A minibinder against a BlaI/MecI/CopY family regulator

We started with a 70-residue minibinder whose three helices sat against a mostly helical surface of its target, a BlaI/MecI/CopY family transcriptional regulator from Erysipelotrichaceae. The structures and binding effects were all computed, so experiments might tell a different story.

Target sequence: MKETGLTKRETQIMNVLWQSDQPLSAFDILTASPDLSRNTIQIVLKKLQTIGFIEVAGFGYHKNALTRTFRPIISQTEYMGETLARSTSLEITKSFIQSVDDCQTLDELEELIQTKRQELGC

Starting binder sequence: MERIALKMLKFLEQVNEEAKEKGKNTEEVKNFKSEGLSFLRNISKMTEEEAEKELKRLEKKFEEVMKSLN

Predicted complex (target, then binder):
């Protein structure tokens, strides 16, 4: 079975919502994500609402028109915990190592591995 | 205890990716990475209760760092 999470655009919009202290309208999200089109944002918001990740929190105004505001239902850390349950320890470890961009961190990881190898008699 | 360590790895990965995406290597990012790696180095010396408490503290710092990169 192929496991699917949020797309890149969906994750980008969720990050905008998670990083905000206030519910946001589609226009607020567009301002925070100038690389996305208004149409893309509306499509993503509808999907995120349908799958239960966000909810309408109220209404605000944009150019004298009433517009919905949205807030997350699931927190970022709750989402990360959920995706953790769908991945093996090896997959998570590989992904972390691939994200590392400094030699000092790599040196620390190598030292930990060498210590463990000696402990196991490898 | 494995779940606790894996969650910390995900926090570190996410901060690494966001810092790269935003082109920012702030002091908040550096401090979080240092604390996260120290936690992982020392977790074998902790009880599960101690590790969970420290993870929750670092979870709040993770949220703060992610907001700072916005």
């Amino acid at each position: 079975m192929k496991e699917t999470g949020l797309t890149k655009r969906e994750t980008q919009i969720m990050n905008v919502l998670w990083q905000s202290d206030q519910p946001l309208s589609a226009f607020d999200i567009l301002t925070a994500s100038p690389d996305l089109s208004r149409n893309t944002i509306q499509i993503v918001l509808k999907k995120l609402q349908t799958i239960g990740f966000i909810e309408v929190a109220g209404f605000g105004y944009h150019k004298n028109a009433l517009t919905r505001t949205f807030r997350p239902i699931i927190s970022q850390t709750e989402y990360m915990g959920e995706t953790l349950a769908r991945s093996t320890s090896l997959e998570i470890t590989k992904s972390f190592i691939q994200s590392v961009d400094d030699c000092q961190t790599l040196d620390e990881l190598e030292e930990l591995i060498q210590t463990k190898r000696q402990e196991l008699g490898c | 205890m494995e779940r606790i360590a894996l969650k910390m790895l995900k926090f570190l990965e996410q901060v690494n990716e966001e810092a790269k995406e935003k082109g920012k290597n702030t002091e908040e990012v550096k401090n979080f990475k240092s604390e996260g790696l120290s936690f992982l180095r020392n977790i074998s010396k902790m009880t599960e209760e101690e590790a969970e408490k420290e993870l929750k503290r670092l979870e709040k710092k993770f949220e703060e760092v992610m907001k700072s990169l916005n």

The binder's first helix lay across a hydrophobic patch formed by target Met80, Leu84, Ile92 and Phe96, and hydrogen-bonded to nearby serines. Its second helix made salt bridges to target Asp101 and Glu108, while its third reached target Gln76, Thr77 and Met80, along with Gln19 and Asp21.

Candidate 1 changed Phe11 to Trp in the binder's first helix, where the phenyl ring rested on target Thr77 and Met80. Predicted binding stayed about the same, so the starting design remained the current lead. Tryptophan touched the same two residues, suggesting that a larger ring had little to add.

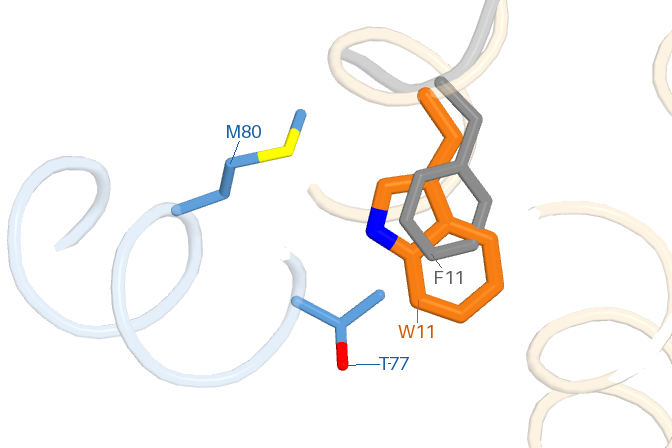
Binder Phe11 (gray) to Trp (orange), with target Thr77 and Met80 in blue. The close-ups each come from a single predicted structure, whose polar contacts are dashed; the text goes by what most predictions agree on, which may be fewer bonds.

Candidate 2 took Leu6 to His, at a first-helix position touching target Leu84, Ser89 and Ile92. It was predicted to bind worse and was dropped. The binder could not be placed reliably, but a polar ring plausibly made a poor partner for this largely hydrophobic spot.

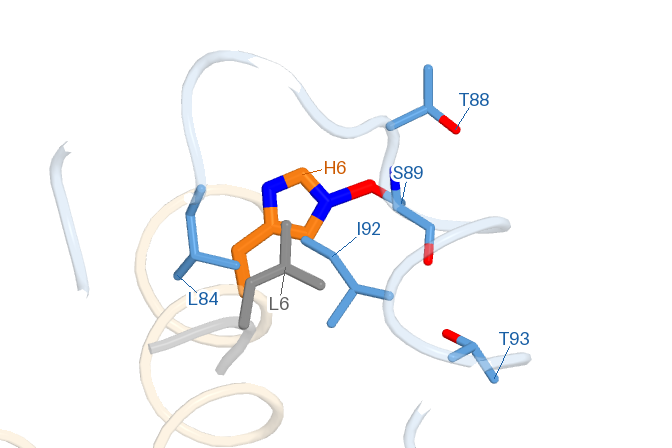
Binder Leu6 to His, with target Leu84, Thr88, Ser89, Ile92 and Thr93.

Candidate 3 mutated Phe62 to Leu in the third helix, where the ring lay against target Gln76, Thr77 and Met80. The prediction was for worse binding, and Phe62 stayed. With the bound arrangement uncertain, we could only infer that leucine covered this surface less well than a broad ring.

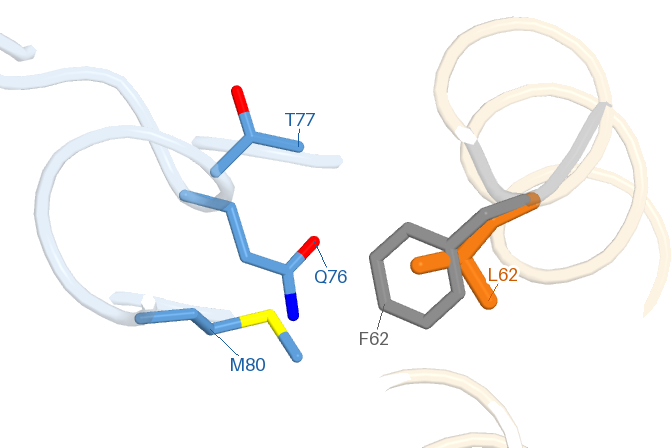
Binder Phe62 to Leu, overlaid on the earlier design's pose, with target Gln76, Thr77 and Met80.

Candidate 4 changed Leu12 to Glu, replacing a first-helix contact with target Phe96. It too was predicted to bind worse and was set aside. No dependable complex emerged, though putting a charge against an aromatic ring probably carried a cost for shedding water.

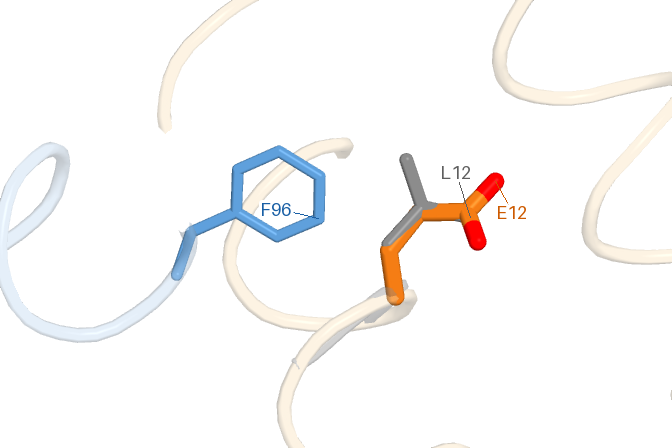
Binder Leu12 to Glu, overlaid on the earlier design's pose, with target Phe96.

Candidate 5 took the neighboring Glu13 to Asn. The glutamate hydrogen-bonded to target Ser95 and lay along Phe96 and Ser99. Modelled binding was worse, so Glu13 was retained. The binder's placement was again uncertain; perhaps the shorter, neutral side chain could not reproduce that hydrogen bond.

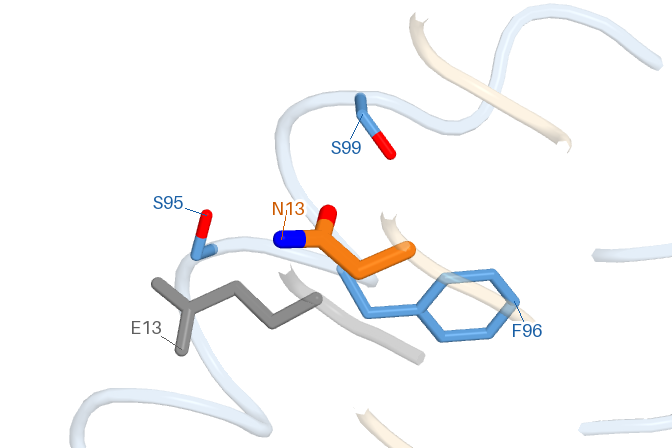
Binder Glu13 to Asn, with target Ser95, Phe96 and Ser99.

Candidate 6 mutated Lys10 to Leu, where the first-helix lysine leaned on target Leu84 and Ile92. It was predicted to bind better and became the current lead. Leucine kept both contacts and added target Met80, while binder Arg3 gained target Leu84 and binder Arg41 gained target Leu112. The hydrophobic patch likely preferred a nonpolar side chain to a charged one.

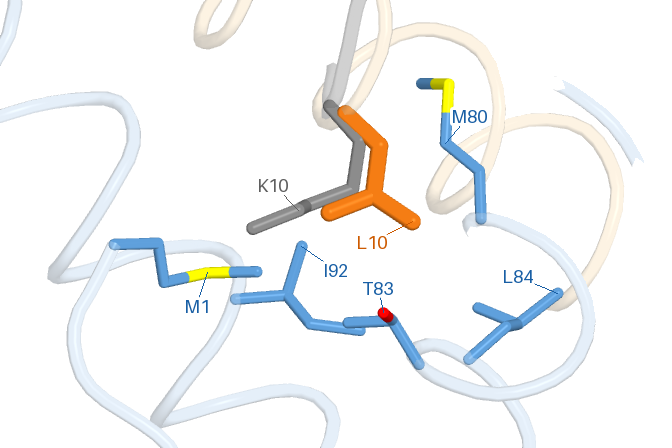
Binder Lys10 to Leu, with target Met1, Met80, Thr83, Leu84 and Ile92.

Candidate 7 changed Arg41 to Trp in the second helix, at that contact with target Leu112. Predicted binding was worse than for the current lead, and arginine stayed. Tryptophan still touched Leu112, so the contacts did not explain the loss. A positive charge may have been useful near target Glu108 and Glu111.

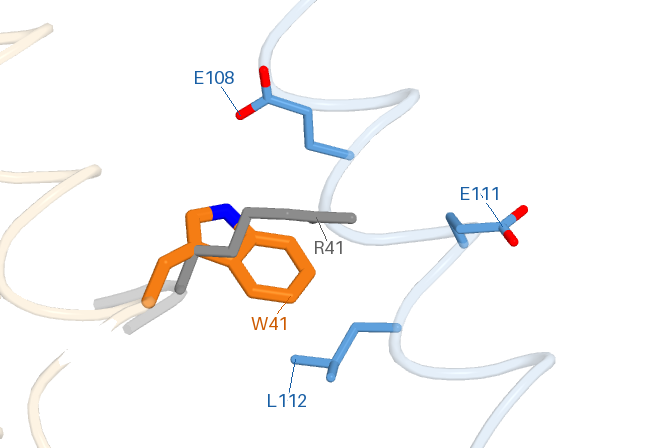
Binder Arg41 to Trp, with target Glu108, Glu111 and Leu112.

Candidate 8 took Lys7 to Met, at a first-helix position that only grazed target Leu84. This design was predicted to bind better, and Met7 joined Leu10 in the current lead. Methionine settled against target Thr77, Met80, Gly81 and Leu84. Its flexible, nonpolar chain probably filled the space over Gly81, which has no side chain.

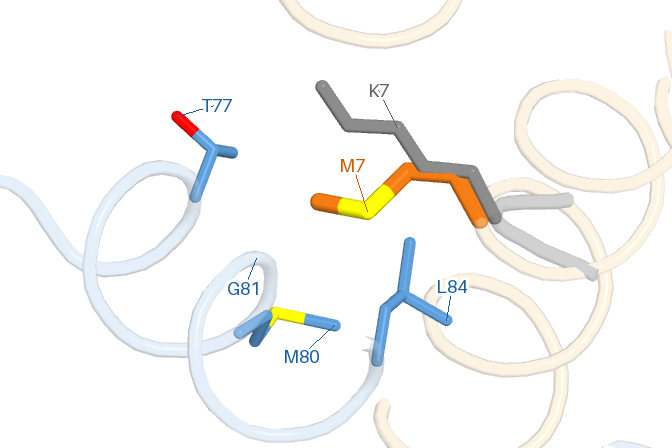
Binder Lys7 to Met, with target Thr77, Met80, Gly81 and Leu84.

Candidate 9 mutated Glu21 to Ala, at a first-helix site with no lasting target contact. Computed binding was essentially unchanged, and the mutation was not kept. Alanine did not engage the target either, as expected for a position outside the interface.

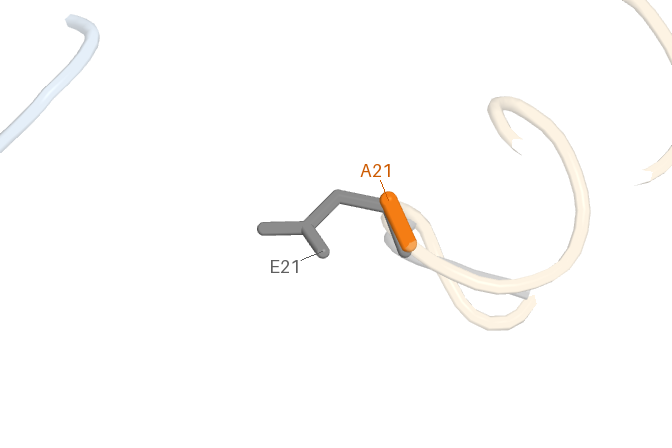
Binder Glu21 to Ala, with no target residue near enough to draw.

Candidate 10 changed Phe62 to Ile, revisiting the ring on target Gln76, Thr77 and Met80. It was predicted to bind far worse and was discarded. Isoleucine made no consistent target contact, and binder Glu18 and Asn70 both lost target Gln19, although other contacts formed. Together with the leucine result, this suggested that the site needed the ring's reach and shape as well as its hydrophobicity.

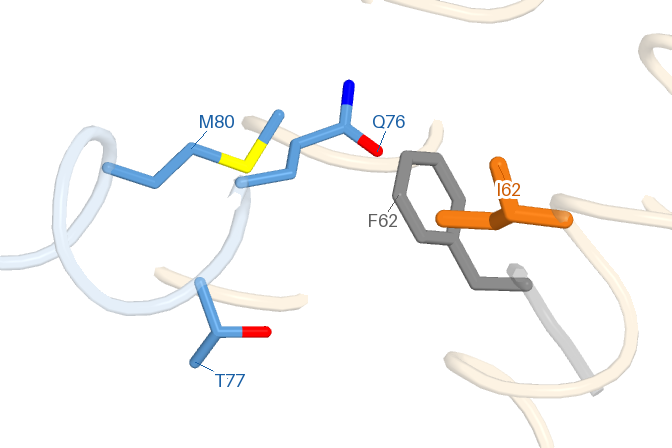
Binder Phe62 to Ile, with target Gln76, Thr77 and Met80.

Candidate 11 took Leu6 to Phe, where leucine met target Leu84, Ser89 and Ile92. Predicted binding was far worse, so Leu6 stayed. The ring touched the same residues, but further along the helix binder Lys20 lost its hydrogen bond to the backbone of target Ser99. The extra bulk may have disturbed how the helix sat, though the contacts alone did not explain so large a loss.

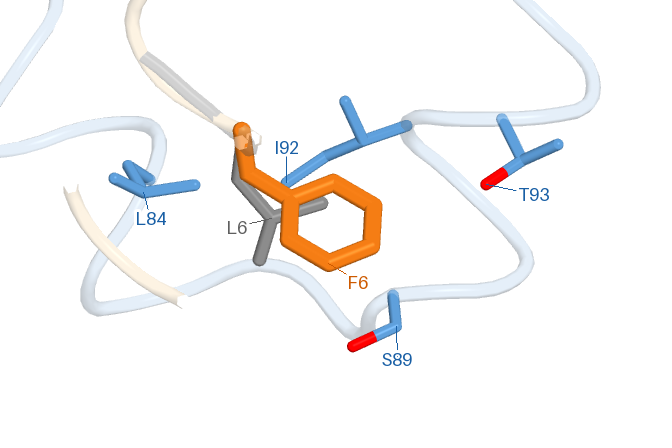
Binder Leu6 to Phe, with target Leu84, Ser89, Ile92 and Thr93.

Candidate 12 mutated Glu13 to Phe, replacing the hydrogen-bond partner of target Ser95. It was predicted to bind worse and was not carried forward. Phenylalanine still lay against target Ser95, Phe96 and Ser99 and also reached Met1, but the hydrogen bond was gone. As with asparagine, glutamate's combination of length and a charged tip seemed hard to replace.

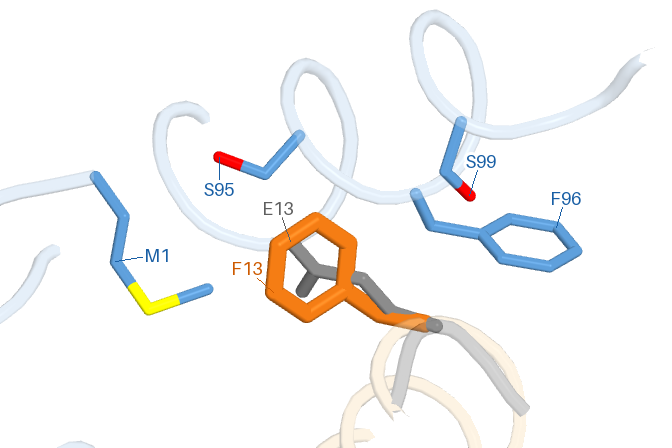
Binder Glu13 to Phe, with target Met1, Ser95, Phe96 and Ser99.

Candidate 13 changed Lys67 to Ile in the third helix, where lysine touched target Gln19 and formed a salt bridge with Asp21. Predicted binding held about level, and the current lead stood. Isoleucine lost the bridge and only brushed Gln19, while binder Lys22 gained a hydrogen bond to that glutamine. Either the bridge contributed little or the new bond offset its loss.

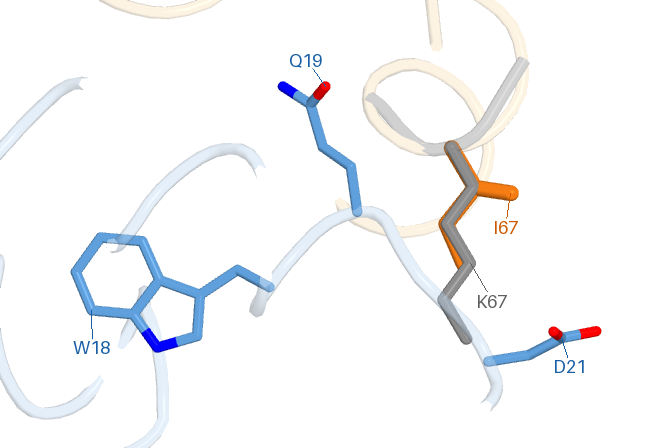
Binder Lys67 to Ile, with target Trp18, Gln19 and Asp21.

Candidate 14 took Met7 to Phe, where methionine covered target Thr77, Met80, Gly81 and Leu84. The two designs were predicted to bind about equally, so methionine stayed. The ring kept all those contacts except Thr77, suggesting room for more than one hydrophobic shape.

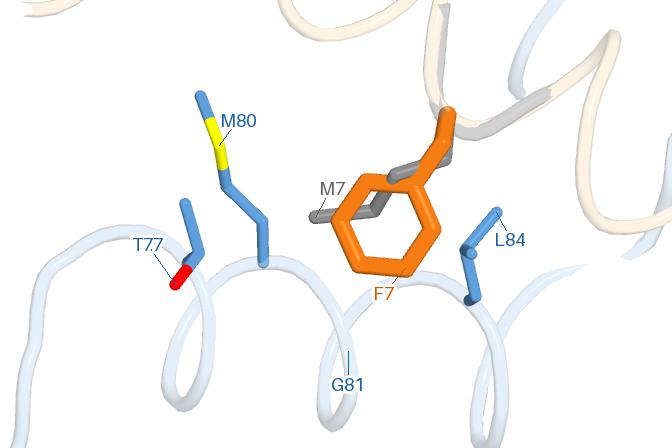
Binder Met7 to Phe, with target Thr77, Met80, Gly81 and Leu84.

Candidate 15 mutated Phe11 to Leu, returning to the ring on target Thr77 and Met80. It was predicted to bind better and took over as the current lead. Leucine touched only Met80. Binder Leu9 gained target Ile92, binder Leu6 lost target Leu84, and the hydrogen bond to target Thr77 passed from binder Glu59 to Glu63. Since tryptophan had brought no gain, a smaller side chain may have let the helices settle more comfortably.

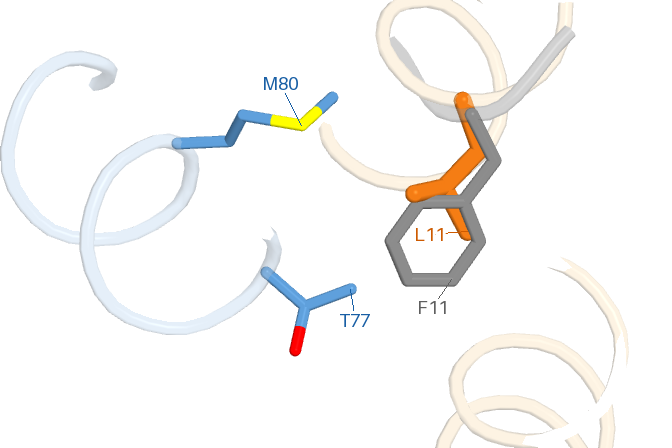
Binder Phe11 to Leu, with target Thr77 and Met80.

Candidate 16 changed Arg41 to Gly, removing the side chain that rested on target Leu112. Modelled binding was worse, and arginine was kept. Glycine hardly reached Leu112, and binder Glu13 lost contact with target Ser99. Like tryptophan, glycine removed a possibly useful charge, and it may also have loosened the helix.

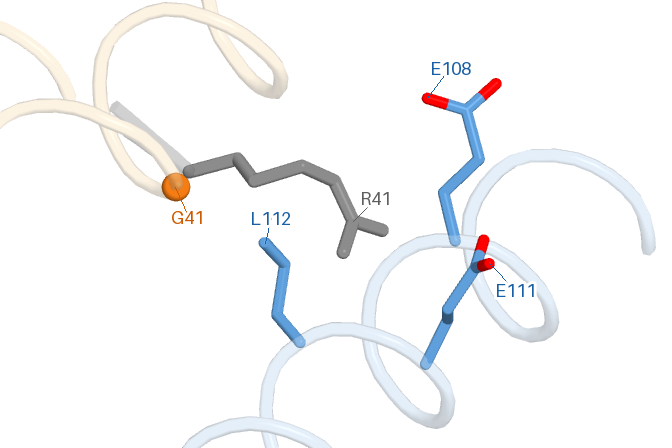
Binder Arg41 to Gly, with target Glu108, Glu111 and Leu112.

The best design overall was candidate 15, which carried Lys7 to Met, Lys10 to Leu and Phe11 to Leu. It was predicted to bind far better than the starting design, with a confidently modelled interface.

Final binder sequence: MERIALMMLLLLEQVNEEAKEKGKNTEEVKNFKSEGLSFLRNISKMTEEEAEKELKRLEKKFEEVMKSLN

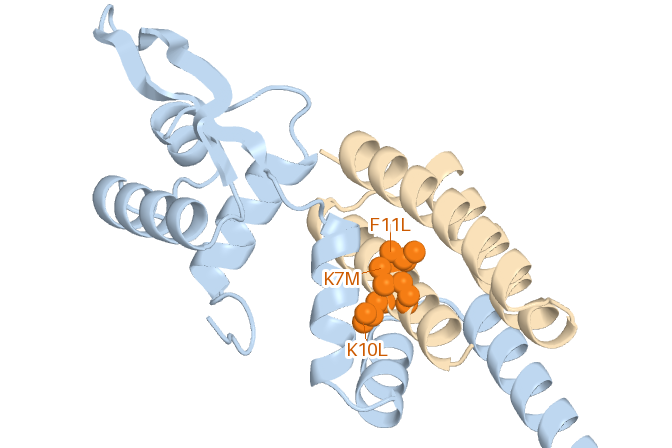
The whole final complex, with the target in pale blue, the binder in pale orange and the mutated side chains as orange spheres.

What did this target want from a binder? The predictions favored a nonpolar face on the first helix, laid over target Met80, Gly81, Leu84, Ile92 and Phe96. That meant leucine at binder positions 6, 10, 11 and 12, and methionine or phenylalanine at 7. Around that face they favored binder Phe62 against target Gln76, Thr77 and Met80, binder Glu13 hydrogen-bonded to target Ser95, and binder Arg41 beside target Leu112. Binder positions 21 and 67 tolerated the mutations tried.

The predictions argued against charges at binder positions 7, 10 and 12, rings at 6, smaller aliphatic side chains at 62, and giving up Glu13 or Arg41. Hydrophobic residues improved predicted binding where they replaced lysines over the nonpolar patch, but no newly introduced ring brought a gain.